Mutations in a nanobody designed against a Ktedonobacter ferredoxin

The site on this Ktedonobacter ferredoxin is mostly helical and chemically mixed. Alanine, valine, methionine and tyrosine side chains lie among histidines, glutamines and a few charged groups. A binder has to cover the nonpolar surface without burying polar groups that lack a partner.

Target sequence: MHEPIIESHLQQYTQACNYCHAVCEQTLHYCLHKGGRLLQGDCVQALIDCSQICQLTQDLTLRQSPLQERARDLCAEACHRCTQTCQQFQEDAQMHACANMCQQCATACQ

Starting nanobody (VHH): QVQLQESGGGLVQAGGSLRLSCAASGSLNSLNVLGWYRQAPGKQREFVAISFLPDTDYAGSVKGRFTISRDNAKNTVYLQMNSLEPEDTAVYYCNVVKNGEDYWGQGTQVTVSA

This is the structural model for those sequences.
Amino acid sequence: MHEPIIESHLQQYTQACNYCHAVCEQTLHYCLHKGGRLLQGDCVQALIDCSQICQLTQDLTLRQSPLQERARDLCAEACHRCTQTCQQFQEDAQMHACANMCQQCATACQ
Amino acid sequence: QVQLQESGGGLVQAGGSLRLSCAASGSLNSLNVLGWYRQAPGKQREFVAISFLPDTDYAGSVKGRFTISRDNAKNTVYLQMNSLEPEDTAVYYCNVVKNGEDYWGQGTQVTVSA
Repeated sequence: MHEPIIESHLQQYTQACNYCHAVCEQTLHYCLHKGGRLLQGDCVQALIDCSQICQLTQDLTLRQSPLQERARDLCAEACHRCTQTCQQFQEDAQMHACANMCQQCATACQ
Repeated sequence: QVQLQESGGGLVQAGGSLRLSCAASGSLNSLNVLGWYRQAPGKQREFVAISFLPDTDYAGSVKGRFTISRDNAKNTVYLQMNSLEPEDTAVYYCNVVKNGEDYWGQGTQVTVSA
């Protein structure tokens, strides 16, 4: 039996989390630098939570932790929240990119 | 500080193609958000295409006809525009987000004749 499709899906989970973590960190920097409406509401908190949960999920998936499925469920929730908050600013290229990547990560973690 | 210069615009007949270029004065990488926007006379600037990491997204009106791409060695962003329609007539602007800052080019005119 050759390498199973399951291992390919594990790599997809970690890559999605990696990209989402990266975009959330960049977008947090962008929001703090630009200020204004980007600092209002839950946007900053959603970005921080999503970044941290995506990193945690990568680590647990790579170690094949028995917690990895629960972590992916939490990651999907955090990414959906982040998608919604970033979509409020879709006219902004950075926020648009972040919303798209978080949506892809949420889908990958379901 | 990054300066952007668009080129490649011009007059083309409907159904034709153009390739827009946007040269950046600084280095570009996959962590920079790259975009193309356009503004027709009397209208607001609208989204055309965006690229970040391996992901791309397009406005519905151009999906399947336009392709955004980049050449990191040349620090250049491209927009390949095929099957052009008169409704694509606009000034096209390049946008780069780098180090928390938005940078915009001066724009290049695209005119599609019937």

All structures are modelled, and each mutation's effect is judged from computed interface scores rather than from experiment. Residues are numbered sequentially along each chain, not by an antibody scheme. Mutations are always in the binder, and target residues are marked as such. Each variant is made from and compared with the current lead, initially the starting nanobody.

1. Phe52Met + Pro54Tyr + Asn99Gly is predicted to bind worse. In CDR2, Phe52 covers target Val23, Gln26, Ala97 and Met101, whereas methionine reaches only target Ala97 and Asn100. Tyr54 adds contact with target Met101, position 99 stays marginal, and binder Asp57 loses its hydrogen bond to target Asn100. Losing the broad aromatic face at 52 is a plausible cause.

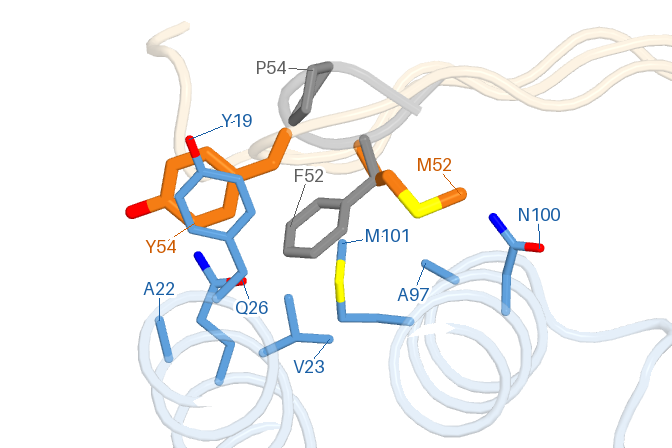
Phe52Met and Pro54Tyr near target Tyr19, Val23, Ala97 and Met101, with old side chains gray, new ones orange and target residues blue. In every panel, a dashed line is a polar contact in that particular model; the text goes by what most predictions agree on, which may be fewer bonds.

2. Val33Ser + Asp55Gln is far less likely to bind, by the model, which cannot place it reliably. In the lead, Val33 of CDR1 rests against target Ala93, Gln94 and Ala97, and Asp55 hydrogen-bonds to target Gln104. Serine probably suits the alanine methyl groups poorly, though either mutation could be responsible.

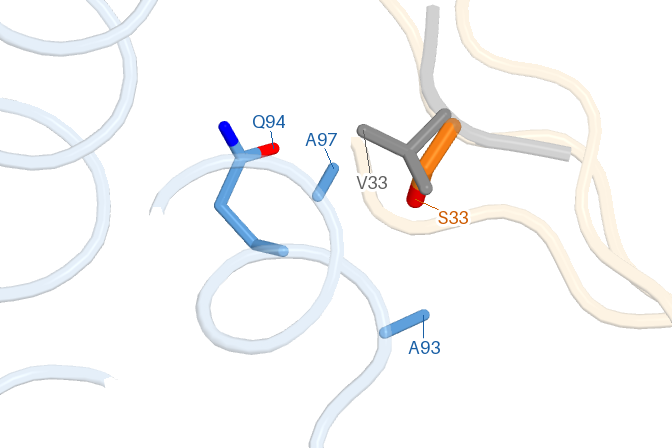
Val33Ser overlaid on the earlier pose, beside target Ala93, Gln94 and Ala97.

3. Asn32Asp + Gly100Ala is superior by the score and becomes the current lead. In CDR3, Gly100 only grazes the target, while alanine's methyl group settles against target Tyr30 and His33. Position 32 makes no lasting contact in either form, so the methyl is the likelier source of the gain. The hydrogen bond to target Asn100 also passes from binder Asp57 to Asp55.

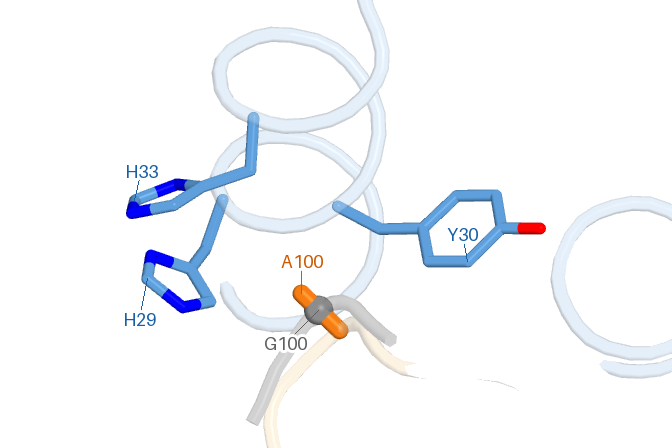
Gly100Ala beside target His29, Tyr30 and His33.

4. Ile50Asn + Asp55Gly is predicted to bind far worse. Ile50 of CDR2 lies against target Ala93, His96 and Ala97, which the polar asparagine scarcely reaches. Glycine at 55 gives up the hydrogen bonds to target Asn100 and Gln104. Nonpolar and polar contacts disappear together, so their costs cannot be separated.

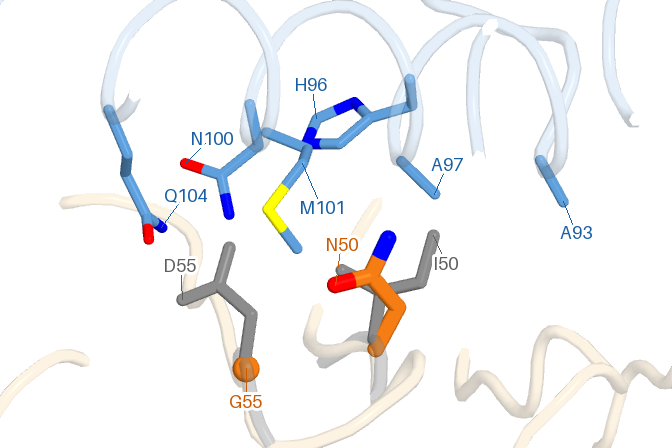
Ile50Asn and Asp55Gly near target Ala93, His96, Ala97, Asn100 and Gln104.

5. With Leu31Glu + Asp57Asn, the design is far inferior by the score. No dependable complex emerges. In the lead, Leu31 hydrogen-bonds to target Gln26 through its backbone, and Asp57 hydrogen-bonds to target His96. Asparagine keeps aspartate's size but lacks its charge, which may weaken the histidine pairing. The new charge at 31 could also be at fault.

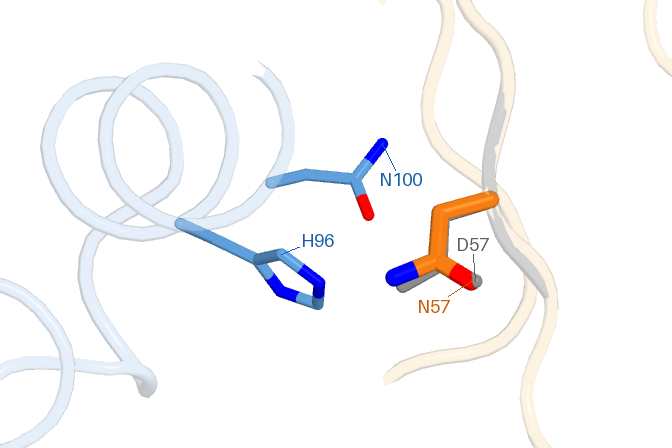
Asp57Asn overlaid on the earlier pose, beside target His96 and Asn100.

6. Leu31Gln + Ile50Tyr + Asp57Trp is much less likely to bind, by the model. Its placement is too uncertain to assign contacts. Large rings replace Ile50 and Asp57, which both meet target His96 in the lead, so crowding is a reasonable guess. The effect of the glutamine is unresolved.

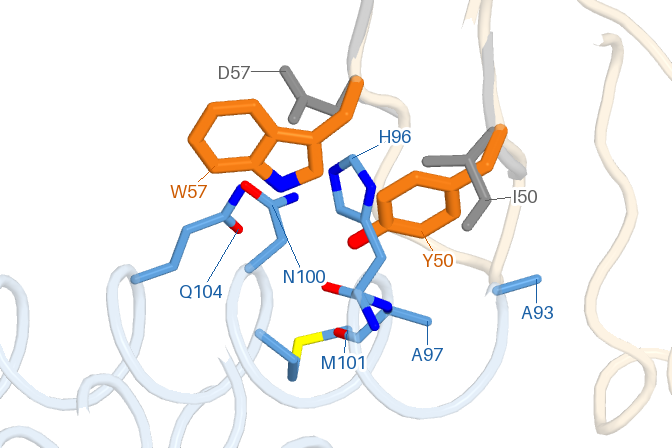
Ile50Tyr and Asp57Trp overlaid on the earlier pose, near target Ala93, His96, Ala97 and Asn100.

7. Phe52Tyr + Asp55Phe + Glu101Asp is predicted to bind better and is carried forward. Tyr52 keeps a ring against target Ala97 and Met101 and adds a hydrogen bond to target Gln104. Phe55 trades aspartate's hydrogen bonds for contact with target Tyr19, Met101 and Gln104, while binder Asp57 regains its bond to target Asn100. In CDR3, Asp101 hydrogen-bonds to target His33, where the lead's longer glutamate has no consistent partner. Together, the changes appear to cover more nonpolar surface while keeping the target's amides paired.

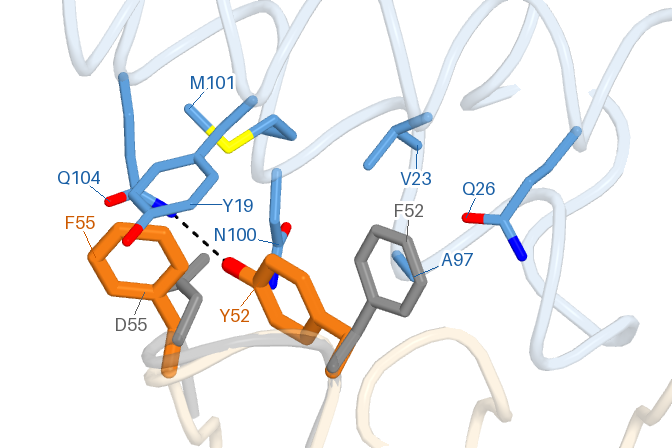
Phe52Tyr and Asp55Phe near target Tyr19, Ala97, Asn100, Met101 and Gln104.

8. Asn29Thr + Leu53Phe is inferior by the score. Leu53 of CDR2 sits against target Tyr19 and Val23, but the phenylalanine only brushes target Tyr19 and Met101. Position 29 stays off the interface. The larger ring apparently fails to seat in this version of the loop, although an indirect effect of Thr29 is possible.

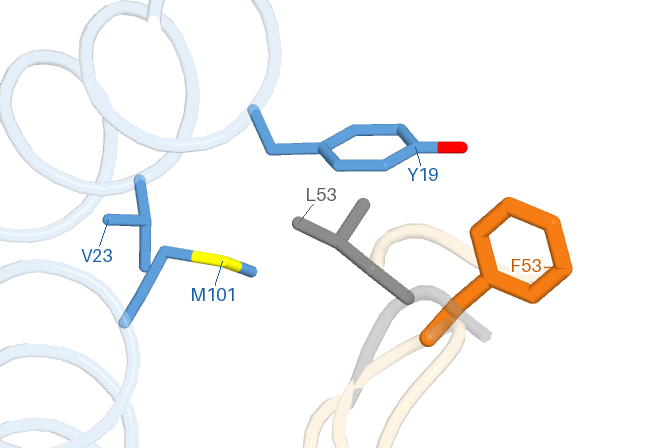
Leu53Phe near target Tyr19, Val23 and Met101.

9. For Val33Ser + Asn95Tyr, predicted binding is far worse. Ser33 hydrogen-bonds to target Gln94, and Tyr95, replacing a marginal asparagine in CDR3, hydrogen-bonds to target Tyr30. However, valine's contacts with target Ala93 and Ala97 are gone, and binder Ile50 leaves target His96 amid other shifts. The new hydrogen bonds seem not to repay the disturbed nonpolar fit.

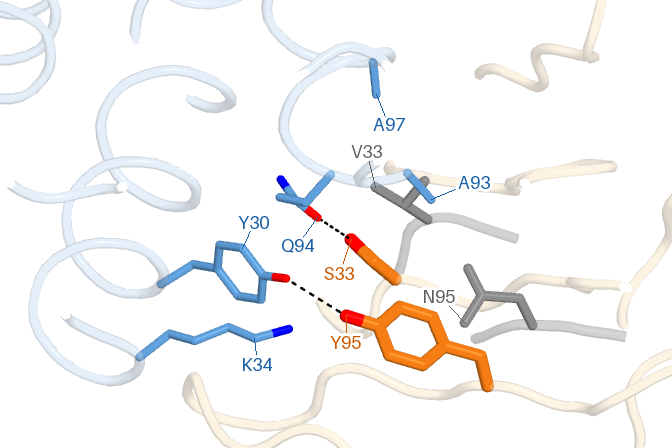
Val33Ser and Asn95Tyr near target Tyr30, Ala93, Gln94 and Ala97.

10. Tyr52Lys + Pro54Asp + Asp102Trp is far less likely to bind, by the model, and has no trustworthy bound arrangement. Charges replace Tyr52, which lies on target Ala97 and Met101, and Pro54, which lies on target Tyr19. Burying them there would probably be costly. Asp102 only skims target Tyr30 and Lys34 in the lead, and the tryptophan's role is unclear.

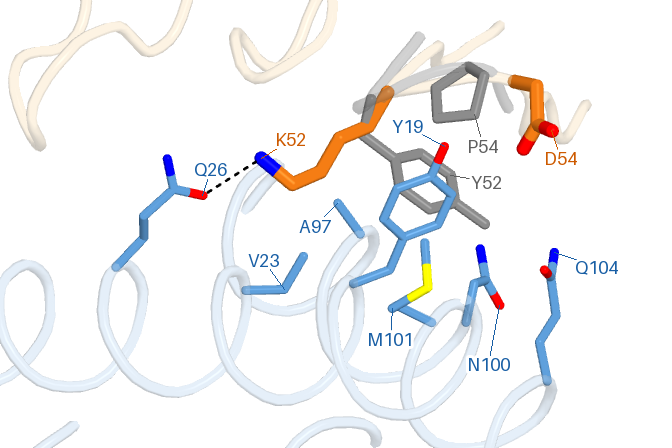
Tyr52Lys and Pro54Asp near target Tyr19, Ala97, Met101 and Gln104.

11. Leu53Phe + Pro54Gln is superior by the score and takes over as the current lead. Phe53 now extends leucine's contacts with target Tyr19 and Val23 to target Ala22 and Gln26, and Gln54 stays against target Tyr19. Binder Tyr52 gains hydrogen bonds to target Asn100 and the backbone of target Met101. Since the same phenylalanine seats poorly in variant 8, removing the rigid proline may let the loop accommodate it.

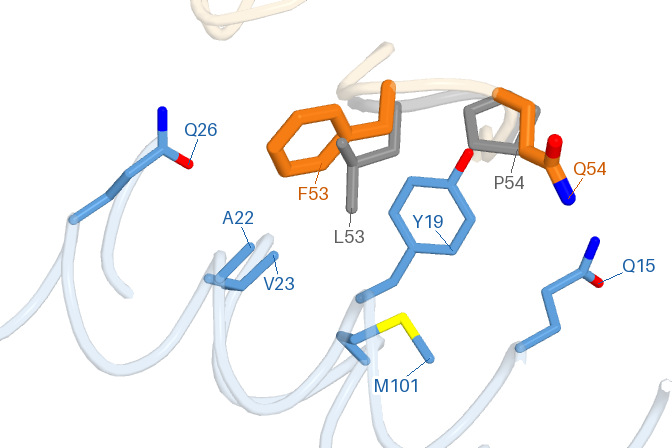
Leu53Phe and Pro54Gln near target Tyr19, Ala22, Val23 and Gln26.

12. Val97Gly + Asn99Thr is predicted to bind much worse. The nanobody adopts a different pose, with Gly97 loosely near target Leu39, Gln40 and Gly41 and Thr99 out of contact. In the lead, Val97 of CDR3 leans on target Tyr30, whereas Asn99 is peripheral. The valine may therefore help hold the original orientation.

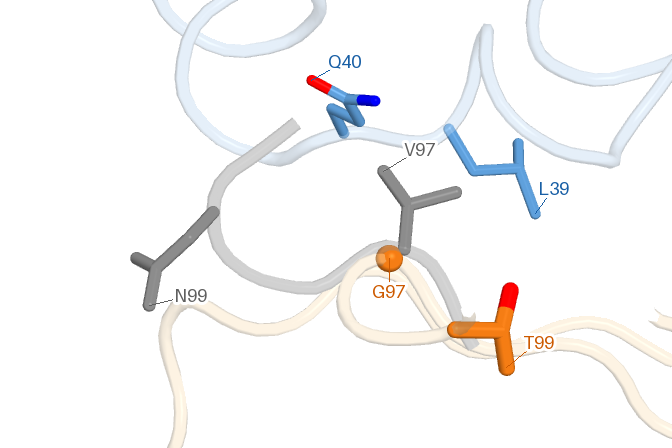
Val97Gly + Asn99Thr, with the old binder overlaid on the new pose near target Leu39 and Gln40.

13. Phe53Leu + Ala100Gly is far inferior by the score. Leucine keeps only faint contact with target Tyr19 and Val23, and glycine loses alanine's close fit against target His29, Tyr30 and His33. Binder Asp102 also loses a hydrogen bond to target Tyr30. Reversing these two earlier mutations supports their joint value without ranking them.

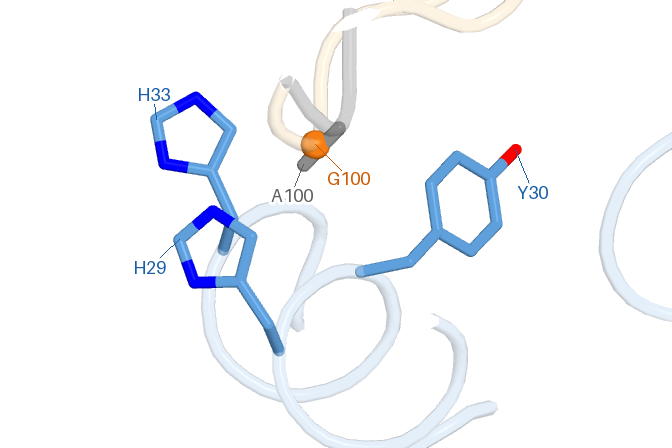
Ala100Gly beside target His29, Tyr30 and His33.

14. Val33Thr + Ala100Pro is predicted to bind about as well as the current lead, which is retained. Threonine, shaped like valine, keeps target Ala93 and trades contact with target Ala97 for a hydrogen bond to target Gln94. Proline keeps target His29 and His33 but leaves target Tyr30. Binder Asn99 gains contacts with target Gln26 and Tyr30, while binder Asp101 and Asp102 lose hydrogen bonds. Gains and losses appear to cancel.

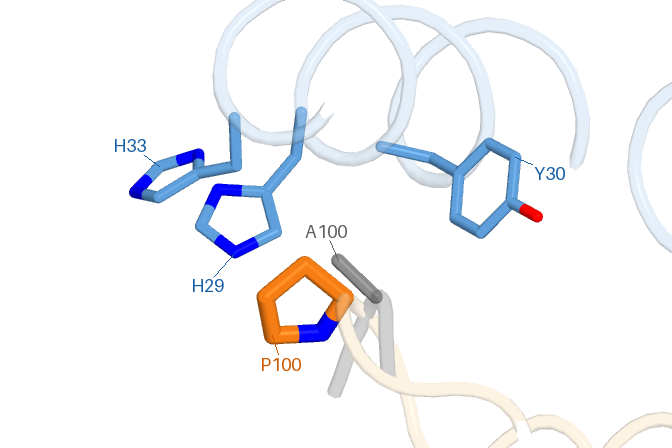
Ala100Pro beside target His29, Tyr30 and His33.

15. By the model, Tyr52Val + Asp101Asn is far less likely to bind. Valine still touches target Val23 and Ala97 but cannot make tyrosine's hydrogen bonds to target Asn100, Gln104 and the Met101 backbone. The neutral Asn101 loses the bond to target His33. Both changes remove polar links, and either may dominate.

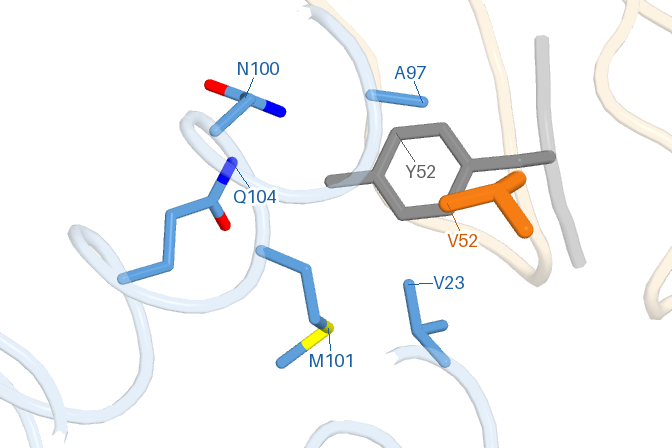
Tyr52Val near target Val23, Ala97, Asn100, Met101 and Gln104.

16. Gln54Tyr + Asp101Ser is predicted to bind far worse. Tyr54 meets target Tyr19 as glutamine does, gaining no new partner, and the short, uncharged Ser101 forfeits the hydrogen bond to target His33. Binder Tyr52 also loses its bond to target Gln104, and binder Phe53 leaves target Gln26. Together with variant 15, this suggests that the carboxylate at 101 matters, though neither variant isolates it.

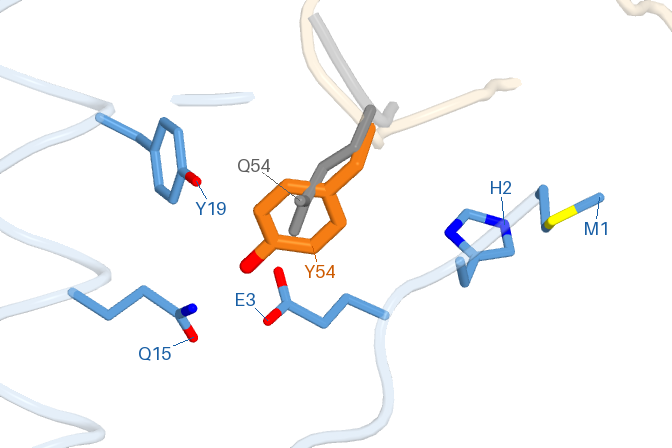
Gln54Tyr near target Gln15, Tyr19 and the N-terminal residues.

17. Tyr52Trp + Phe53Trp is inferior by the score. Trp52 stays on target Ala97, Asn100 and Met101 but makes none of tyrosine's hydrogen bonds, and Trp53 no longer reaches target Gln26. Binder Gln54 and Phe55 lose contact with target Tyr19 and Gln104, respectively. The larger rings seem to displace their neighbors without improving the fit.

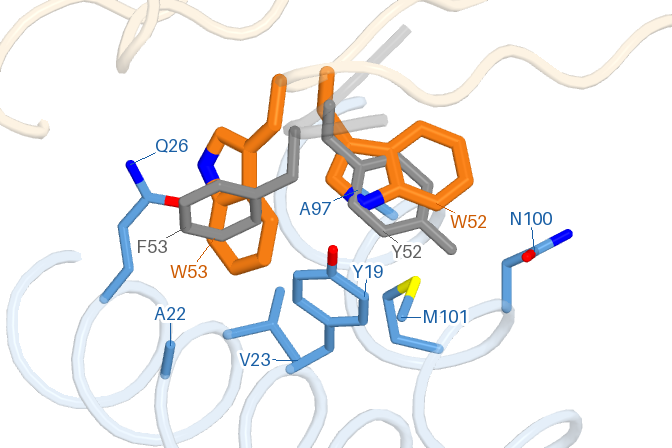
Tyr52Trp and Phe53Trp near target Tyr19, Ala22, Val23, Ala97 and Met101.

18. Val33Glu + Ile50Val is much less likely to bind, by the model, which finds no convincing docked position. In the lead, both residues cover target Ala93 and Ala97. Glutamate would bring a charge onto this nonpolar patch, and valine would cover less than isoleucine. The charge is the likelier problem, but that remains an inference.

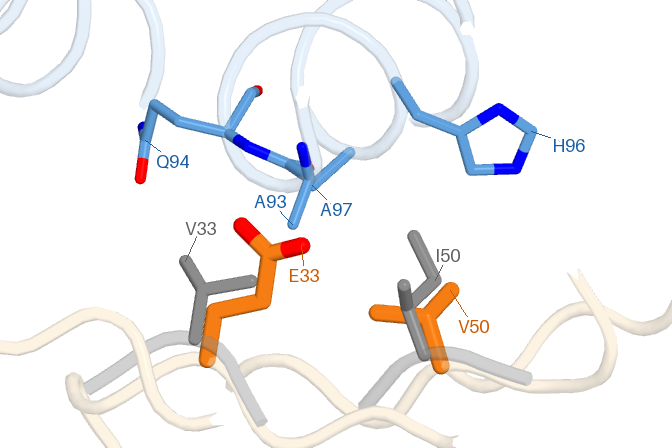
Val33Glu and Ile50Val overlaid on the earlier pose, near target Ala93, Gln94, His96 and Ala97.

The best design overall is variant 11, which carries Asn32Asp + Phe52Tyr + Leu53Phe + Pro54Gln + Asp55Phe + Gly100Ala + Glu101Asp. It is predicted to bind far better than the starting nanobody, and its interface is modelled with confidence.

Final sequence: QVQLQESGGGLVQAGGSLRLSCAASGSLNSLDVLGWYRQAPGKQREFVAISYFQFTDYAGSVKGRFTISRDNAKNTVYLQMNSLEPEDTAVYYCNVVKNADDYWGQGTQVTVSA

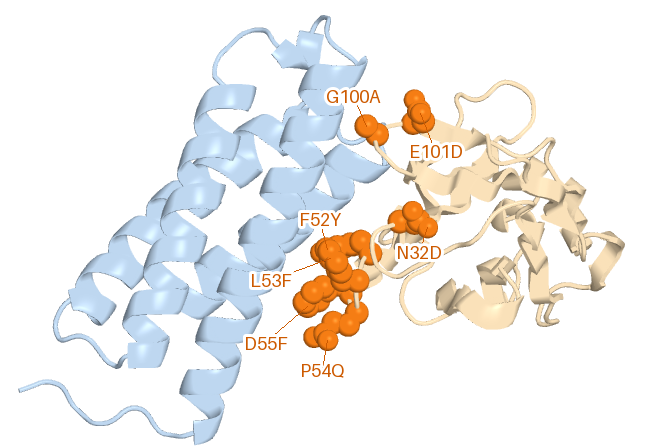
The final complex, with the target pale blue, the binder pale orange and side chains that differ from the start as orange spheres.

The predictions favor a binder with an aromatic CDR2 spread over target Tyr19, Ala22, Val23 and Met101. Tyr52 combines a ring with hydrogen bonds to target Asn100, Met101 and Gln104. Phe53 and Phe55 widen the coverage, with Phe53 seating well when glutamine replaces the adjacent proline.

Around target Ala93, His96 and Ala97, the model favors branched side chains of moderate size: Ile50 and Val33, with threonine apparently tolerated at 33. Binder Phe47 and Tyr37 support this patch from the framework, and Asp57 pairs with target His96 and Asn100. In CDR3, it favors the compact, nonpolar Val97 and Ala100 against target Tyr30, with Asp101 hydrogen-bonded to target His33 and Asp102 forming a salt bridge with target Lys34.

The predictions disfavor charges on the nonpolar patches, serine at 33, glycine at 97 or 100, oversized rings at 50, 52, 53 or 57, and removal of the carboxylates at 57 and 101. Because every variant combines mutations, these preferences are inferred from groups of changes.